# Nanobody variants against ParE from Opitutaceae

## The starting interface

The target was the plasmid stabilization system protein ParE from Opitutaceae, and the binder was a 113-residue nanobody. All structures and binding outcomes described here came from a prediction model, not from experiments.

Target sequence: MKASFNRLAEAELIAAARYLQTEAGLGREFLNEYQAWEGRTRRFPASCPEIAPGVRCGFLKRFKYHVTYTIRGDTLRILYVRSARQAPLRNLLRG

Starting nanobody: QVQLQESGGGLVQPGGSLRLSCAASGTDIKFSAMGWYRQAPGKERELVASITIISRTEYAESVEGRFTISRDNVKNTLYLQMNSLKPEDTAMYYCRDGINGSWGQGTQVTVSS

Here is the predicted structure of the unmutated complex.
């Protein structure tokens, strides 16, 4: 299945990678974990738990990030990329 | 301050090839989403190709299979390899940094006999 980003989710992934590069030199390692997670999730899109109807949330264990997505036909649509230290999402308004 | 400088445009015959370059400063392109756009006279600017921070590429249908976007993170430079050029590819080509919304000044590509 294909993957695509909501524009704000892509900005969040970039900001996370830049933050981790600046703070720890680990920007590439973060992106590698994201890519591995996305690859697995594209093969098994229903494997991550639902947090709202049709909205699922995966977890990047090493860097402690949540990746929120929906499934649109043959596309994994990435909606959010957020640190686990951020406050929980209250409104899931992205498409 | 982000600056993007395109180069590599020119006049080429149909079927020819060009490689466009976009030298970036004030931003690190390995941690950015980058794109090439084009604008022909009297038309709207359109996305040609994009590359995500994880190097996933997307292409306009009209150029898929003929154009290749890439980047060199050491030189901080974005590329567009354009093969099998057609007169319809004639346009001003612009580089864009999707994070800052910055545009380059553009480089002209003209495909003509």
């Amino acid at each position: 299945m294909k993957a695509s980003f909501n524009r704000l989710a892509e900005a969040e992934l970039i900001a996370a990678a830049r933050y981790l590069q600046t703070e720890a030199g680990l920007g590439r390692e973060f992106l590698n974990e994201y890519q591995a997670w996305e690859g697995r999730t594209r093969r098994f899109p229903a494997s991550c738990p639902e947090i709202a109807p049709g909205v699922r949330c995966g977890f990047l264990k090493r860097f402690k990030y949540h990746v929120t997505y929906t499934i649109r036909g043959d596309t994994l649509r990435i909606l959010y990329v957020r640190s686990a230290r951020q406050a929980p999402l209250r409104n899931l308004l992205r498409g | 301050q982000v600056q993007l400088q395109e180069s590599g445009g020119g006049l080429v015959q149909p079927g020819g090839s060009l490689r466009l370059s976009c030298a970036a400063s004030g931003t690190d392109i390995k941690f950015s989403a980058m794109g090439w756009y084009r604008q022909a006279p009297g038309k709207e600017r359109e996305l040609v190709a994009s590359i995500t921070i994880i190097s996933r590429t997307e292409y306009a249908e009209s150029v898929e299979g003929r154009f290749t976007i890439s980047r060199d993170n050491v030189k901080n430079t974005l590329y567009l390899q354009m093969n099998s050029l057609k007169p319809e590819d004639t346009a001003m080509y612009y580089c864009r940094d999707g994070i800052n919304g910055s545009w380059g000044q553009g480089t002209q590509v003209t495909v003509s006999s």

Residues are numbered sequentially along each chain, without antibody-specific numbering. In the starting design, F31 of CDR1 lay against target A17, R18, Q21, G27 and L31, with a backbone hydrogen bond to R18. In CDR2, I53 contacted target L13, I14 and L31, while I54 met the target aromatics F5 and Y34. Binder R56 rested on target A3 and F5 and formed a salt bridge with E38. I99 of CDR3 covered target A11 and I14.

A script chose the mutations, all in the nanobody. Each variant was built on and compared with the incumbent, the best design up to that point.

## CDR2 and the edges of the interface

With I54->V, predicted affinity decreased sharply. Isoleucine had packed against target F5 and Y34, whereas the valine variant could not be placed reliably. Valine is one carbon shorter, and this background may have tolerated little loss of nonpolar contact.

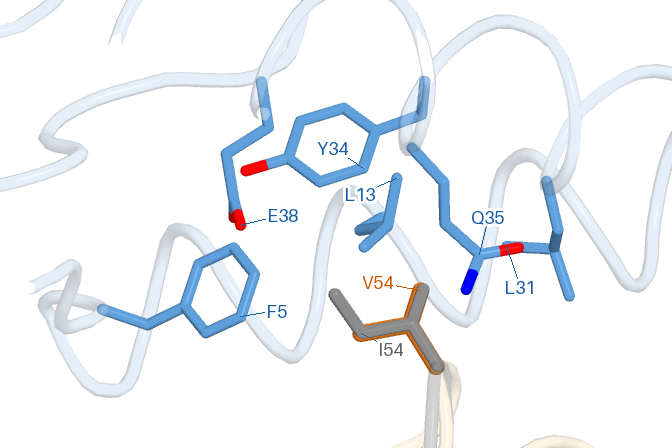
I54->V overlaid on the earlier pose near target F5 and Y34, with the old side chain gray, the new one orange and target residues blue. Throughout, dashed lines are the polar contacts of just the one model drawn; the discussion ignores those that don't recur across predictions.

The pair K30->E and N100->T outperformed the starting design by a wide margin in silico. Neither original residue had a stable target contact. E30 formed a salt bridge with target R28, T100 remained unengaged, and binder F31 lost its packing on target A17 and R18. Replacing a positive charge with a negative one near an arginine plausibly helped, although the mutations were not tested separately. Both were carried into the new incumbent.

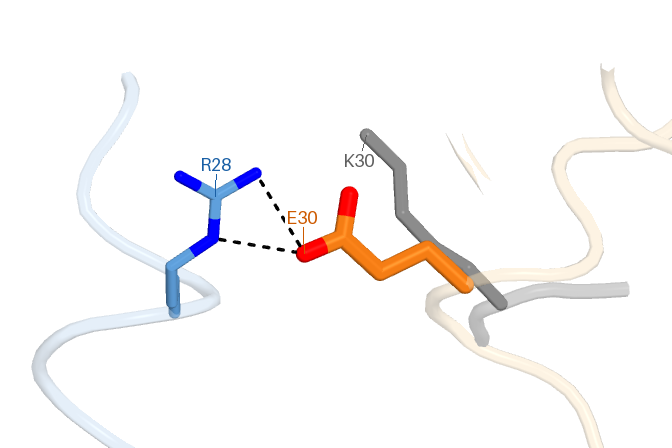
K30->E beside target R28.

S32->W with I99->V was predicted to be severely damaging. S32 had only grazed target R18, while I99 had packed on target I14 and R18. The variant had no dependable pose, so crowding by tryptophan could not be distinguished from lost packing at valine.

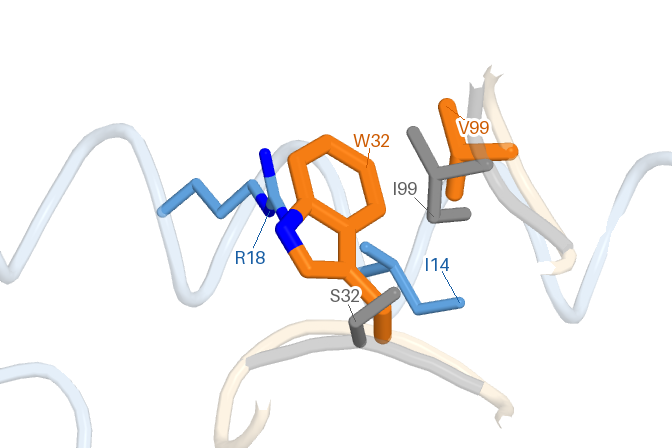
S32->W and I99->V overlaid on the earlier pose near target I14 and R18.

A variant carrying T27->Y and I54->Q was much less likely to bind, by the model. T27 had been marginal to the interface, but I54 had contacted target F5, Y34 and Q35, with a backbone hydrogen bond to Q35. No clear binding mode emerged. A polar amide may suit that aromatic patch poorly, though the tyrosine could also have contributed.

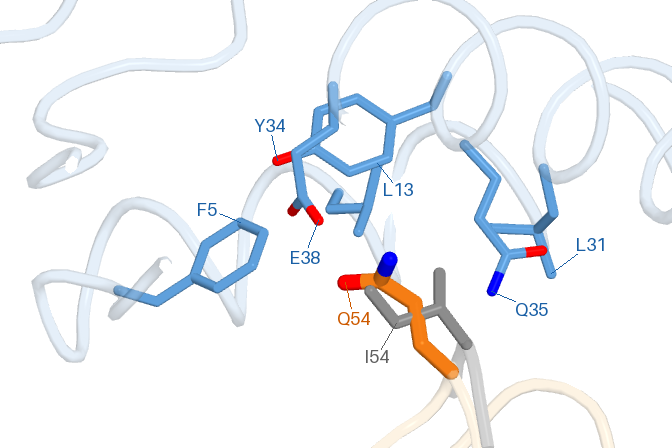
I54->Q near target F5, Y34 and Q35.

## CDR1 and its neighbors on the target helices

For T27->Q with A33->W, the predicted effect was strongly negative. Q27 packed on target R18, which threonine had only brushed, and W33 touched target I14 as lightly as alanine had. These contacts did not explain the decline.

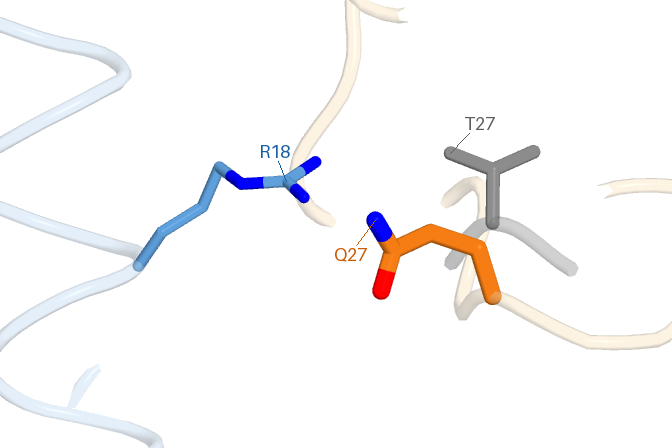
T27->Q beside target R18.

Combining F31->L and I54->R gave a design that underperformed badly in silico. F31 had spanned target Q21, G27, R28 and L31, and I54 had sat against target F5 and Y34. The model could not settle on a pose. Either a smaller side chain at 31 or a charge against the aromatic patch might have been responsible.

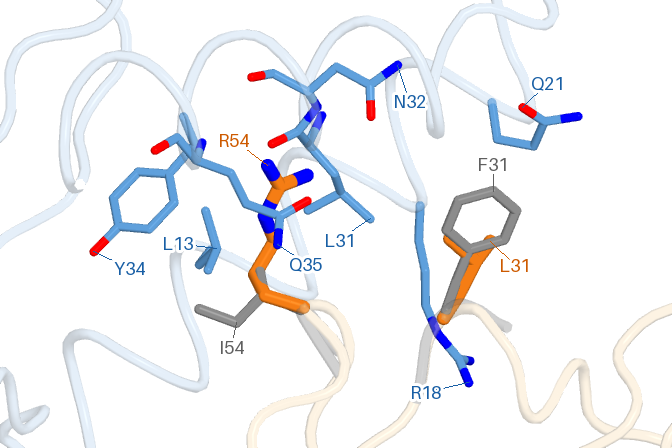
F31->L and I54->R overlaid on the earlier pose near target Q21, L31, Y34 and Q35.

Predicted affinity fell steeply with S32->V and I99->D. V32, like serine, scarcely reached target R18. D99 gained a salt bridge to that arginine but gave up the isoleucine's packing on target I14 and R18. The ion pair may not have repaid the lost nonpolar contact, although valine's share was unresolved.

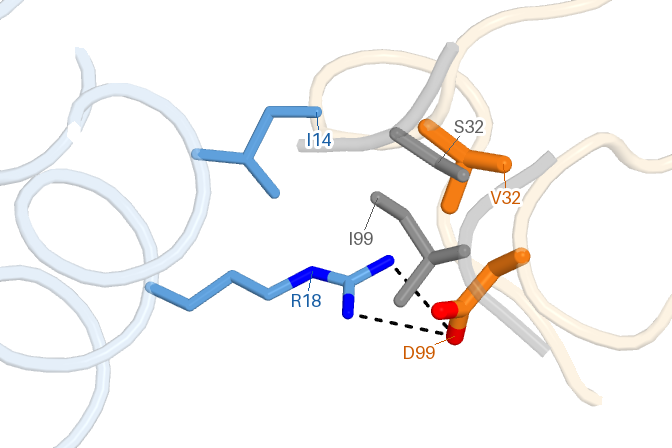
S32->V and I99->D near target I14 and R18.

F31->S together with A33->Y was predicted to be highly damaging, and the complex was left undefined. Serine could hardly cover the target surface from Q21 to L31 as the phenyl ring had. Tyrosine also added bulk where alanine had just touched target I14, so either change could have mattered.

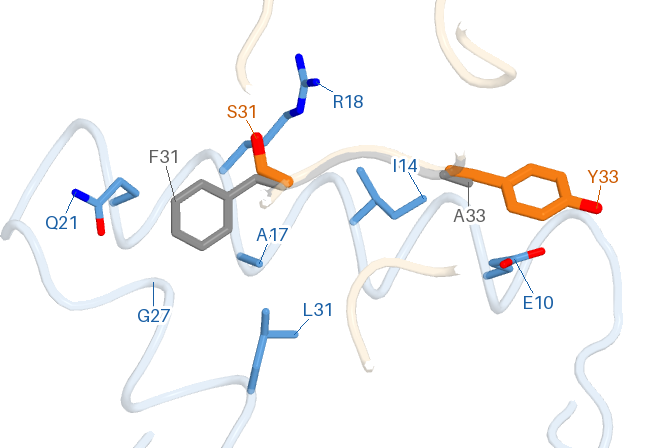
F31->S and A33->Y overlaid on the earlier pose near target I14, Q21 and L31.

The mutations D28->Y and F31->W were predicted to be tolerated, with no clear gain. Y28 stayed at the fringe of target R18, as aspartate had. W31 preserved the phenylalanine's contacts and added packing on target A17 and R18, while binder T52 and R56 gained contact with target F5. The site apparently accommodated a larger aromatic ring, but the incumbent was retained.

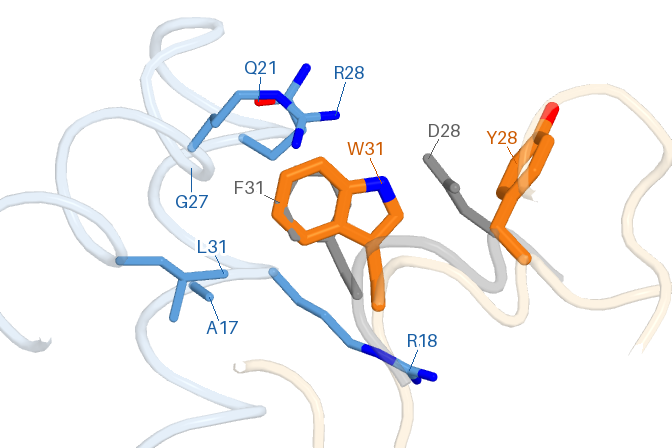
D28->Y and F31->W, with target A17, R18, Q21 and L31.

## The hydrophobic patch and the rim around R18

I53->V with I54->V left predicted affinity essentially unchanged. V53 kept the isoleucine's contacts with target L13, I14 and L31. V54 held target Y34 and Q35 but lost F5 and the backbone hydrogen bond, while binder R56 picked up F5. Smaller branched side chains thus seemed compatible with this patch, though neither was adopted from this variant.

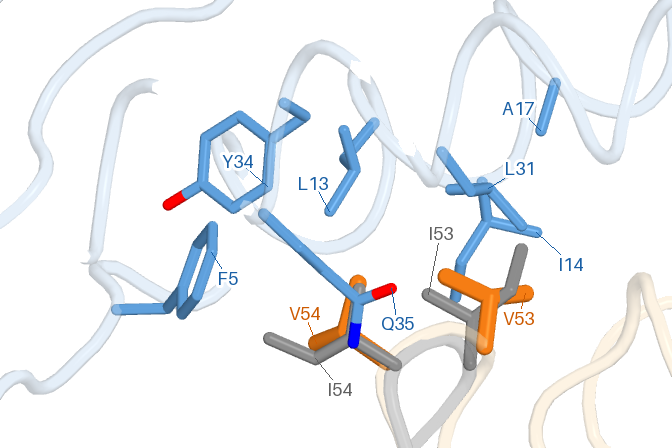
I53->V and I54->V near target L13, I14, L31 and Y34.

The S32->Y and I99->R variant was far less likely to bind, by the model, and lacked a credible pose. Both original residues had bordered target R18, with I99 also packing on target I14. Arginine could have repelled R18, and tyrosine could have crowded it.

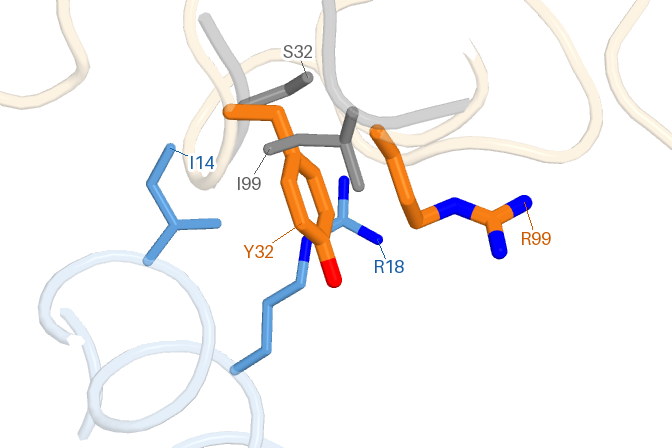
S32->Y and I99->R overlaid on the earlier pose near target I14 and R18.

The predicted effect of D28->E was neutral, and the incumbent stood. Aspartate had skimmed target R18, and the longer glutamate skimmed both R18 and Q21 without forming a salt bridge. Position 28 appeared too peripheral for the extra reach to matter.

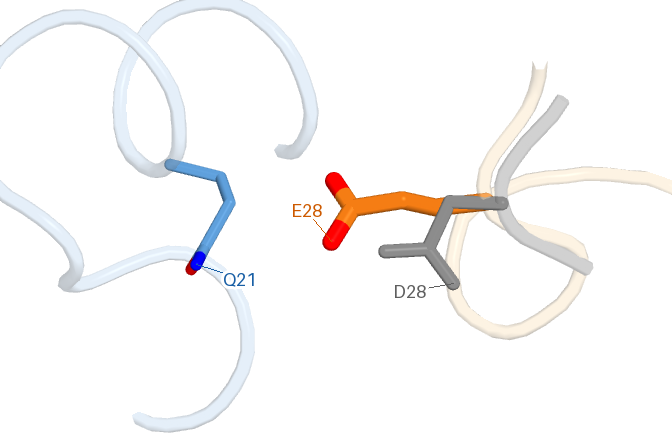
D28->E beside target Q21.

When I53->F accompanied I54->V, the variant greatly underperformed the incumbent in silico. No reliable pose replaced the isoleucines' contacts. This design differed from the tolerated double-valine variant only at position 53, which implicated phenylalanine. The space among target L13, I14 and L31 was probably too tight for a ring.

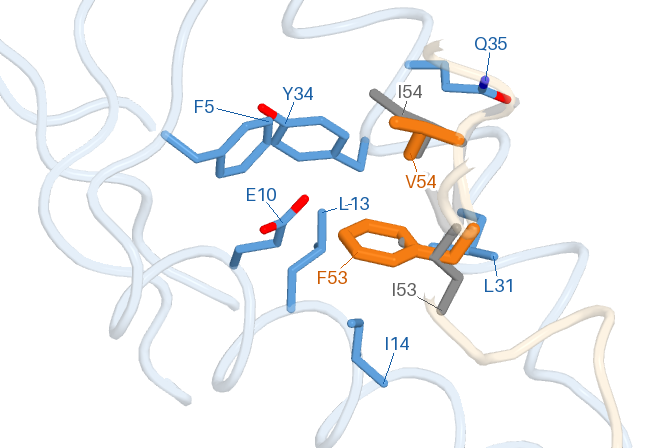
I53->F and I54->V near target L13, I14, L31 and Y34.

F31->M with S32->W produced a large decrease in predicted affinity. The binder's placement became uncertain, leaving no counterpart to the broad F31 contact or the glancing one between S32 and target R18. Flexible methionine may have been a poor substitute for a flat ring, but W32 had also appeared in an earlier unfavorable pair.

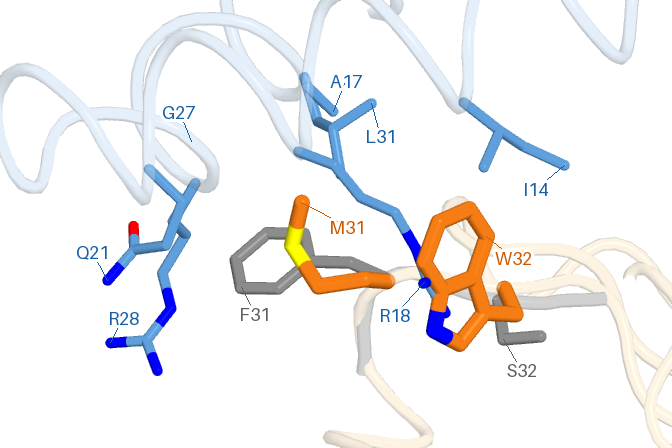
F31->M and S32->W overlaid on the earlier pose near target R18, Q21 and L31.

I54->V alone, now alongside E30 and T100, was predicted to be advantageous and was carried forward. Valine retained the isoleucine's packing on target F5, Y34 and Q35 and the backbone hydrogen bond to Q35. Binder T52 gained contacts with target F5 and E10, and binder F31 regained packing on target R18. The shorter side chain may have let the loop settle closer. The same mutation had been severely unfavorable in the starting design, so its predicted effect depended on the background.

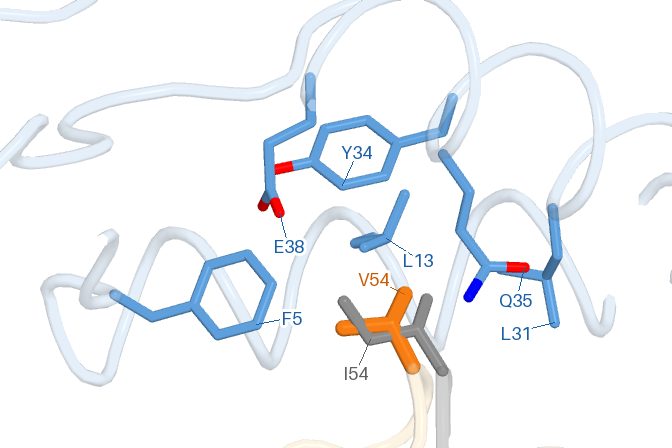
I54->V near target F5, Y34 and Q35.

## In and beside CDR1

Introducing F31->L and A33->F had a strongly negative predicted effect. F31 had packed on target A17, R18, Q21, G27 and L31, and A33 had lightly touched target E10 and I14. The variant yielded no trustworthy pose. As in earlier pairs, both losing the ring at 31 and enlarging 33 were candidate causes.

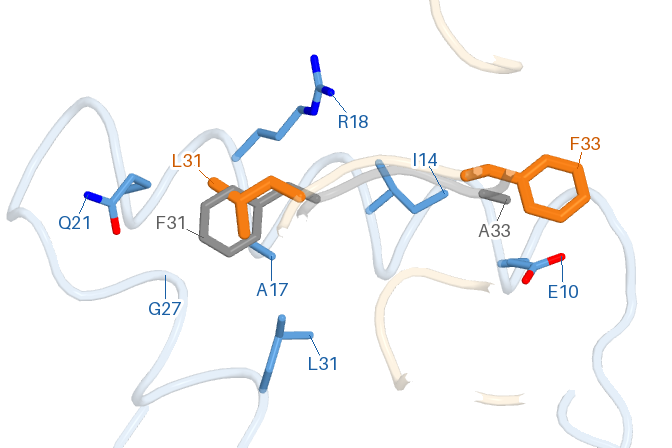
F31->L and A33->F overlaid on the earlier pose near target E10, I14, R18 and L31.

With I29->V and M34->L, the design outperformed the incumbent in silico and replaced it. Neither position made a persistent target contact before or after. Elsewhere, binder S32 gained a hydrogen bond to target R18, I53 gained packing on target E10, and I99 on target A11. An indirect adjustment of loop shape was plausible, but neither mutation could be credited individually.

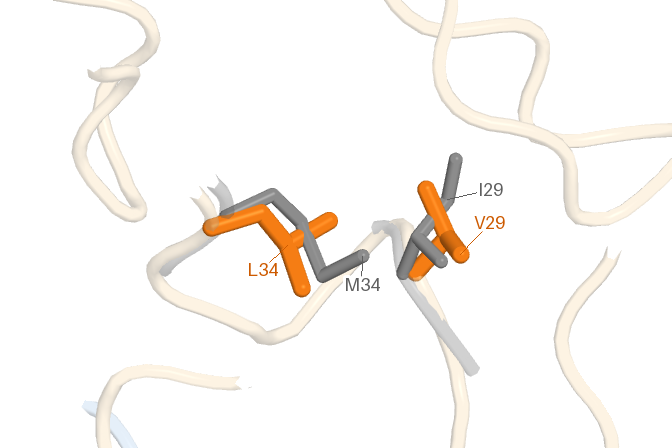
I29->V and M34->L, with no target residue close enough to be drawn.

E30->Q combined with S32->W made binding much less likely, by the model, and no well-defined pose remained. Glutamine removed the charge that had paired with target R28, while tryptophan replaced the serine that had hydrogen-bonded to target R18. Either loss could have contributed.

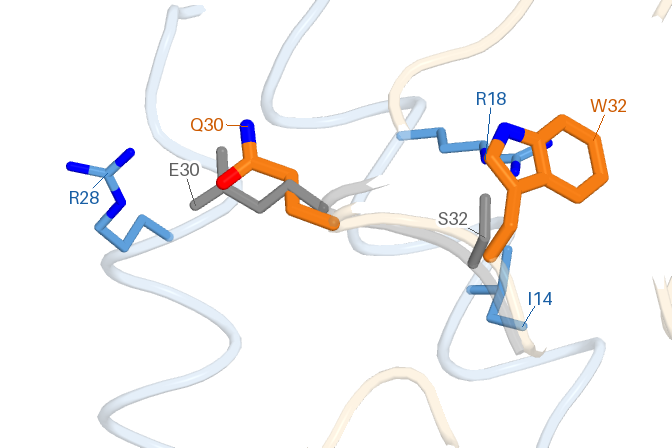
E30->Q and S32->W overlaid on the earlier pose near target R18 and R28.

## The resulting interface

The best design carried I29->V, K30->E, M34->L, I54->V and N100->T. It far outperformed the starting nanobody in silico, and its interface was predicted with confidence.

Final nanobody: QVQLQESGGGLVQPGGSLRLSCAASGTDVEFSALGWYRQAPGKERELVASITIVSRTEYAESVEGRFTISRDNVKNTLYLQMNSLKPEDTAMYYCRDGITGSWGQGTQVTVSS

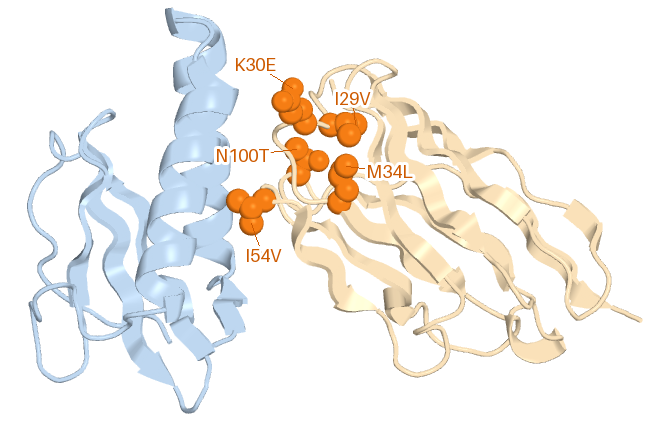
The final complex, with the target pale blue, the binder pale orange and side chains that differ from the start as orange spheres.

The predictions favored a nonpolar center. Binder position 31 suited an aromatic ring, phenylalanine or tryptophan, against target A17, R18, Q21, G27 and L31. Position 53 suited isoleucine or valine against target L13, I14 and L31. At 54, valine was preferred against target F5, Y34 and Q35, but only in the background containing E30 and T100. Isoleucine remained at 99, over target A11 and I14.

Around this center, the favored design matched the target's charges, pairing binder E30 with target R28 and binder R56 with target E38. Binder T27 and S32 hydrogen-bonded to target R18.

The predictions argued against phenylalanine at binder position 53. They also disfavored nonaromatic residues at 31, bulky residues at 32 or 33, polar or charged residues at 54, and replacement of I99, although these were tested only in paired mutations.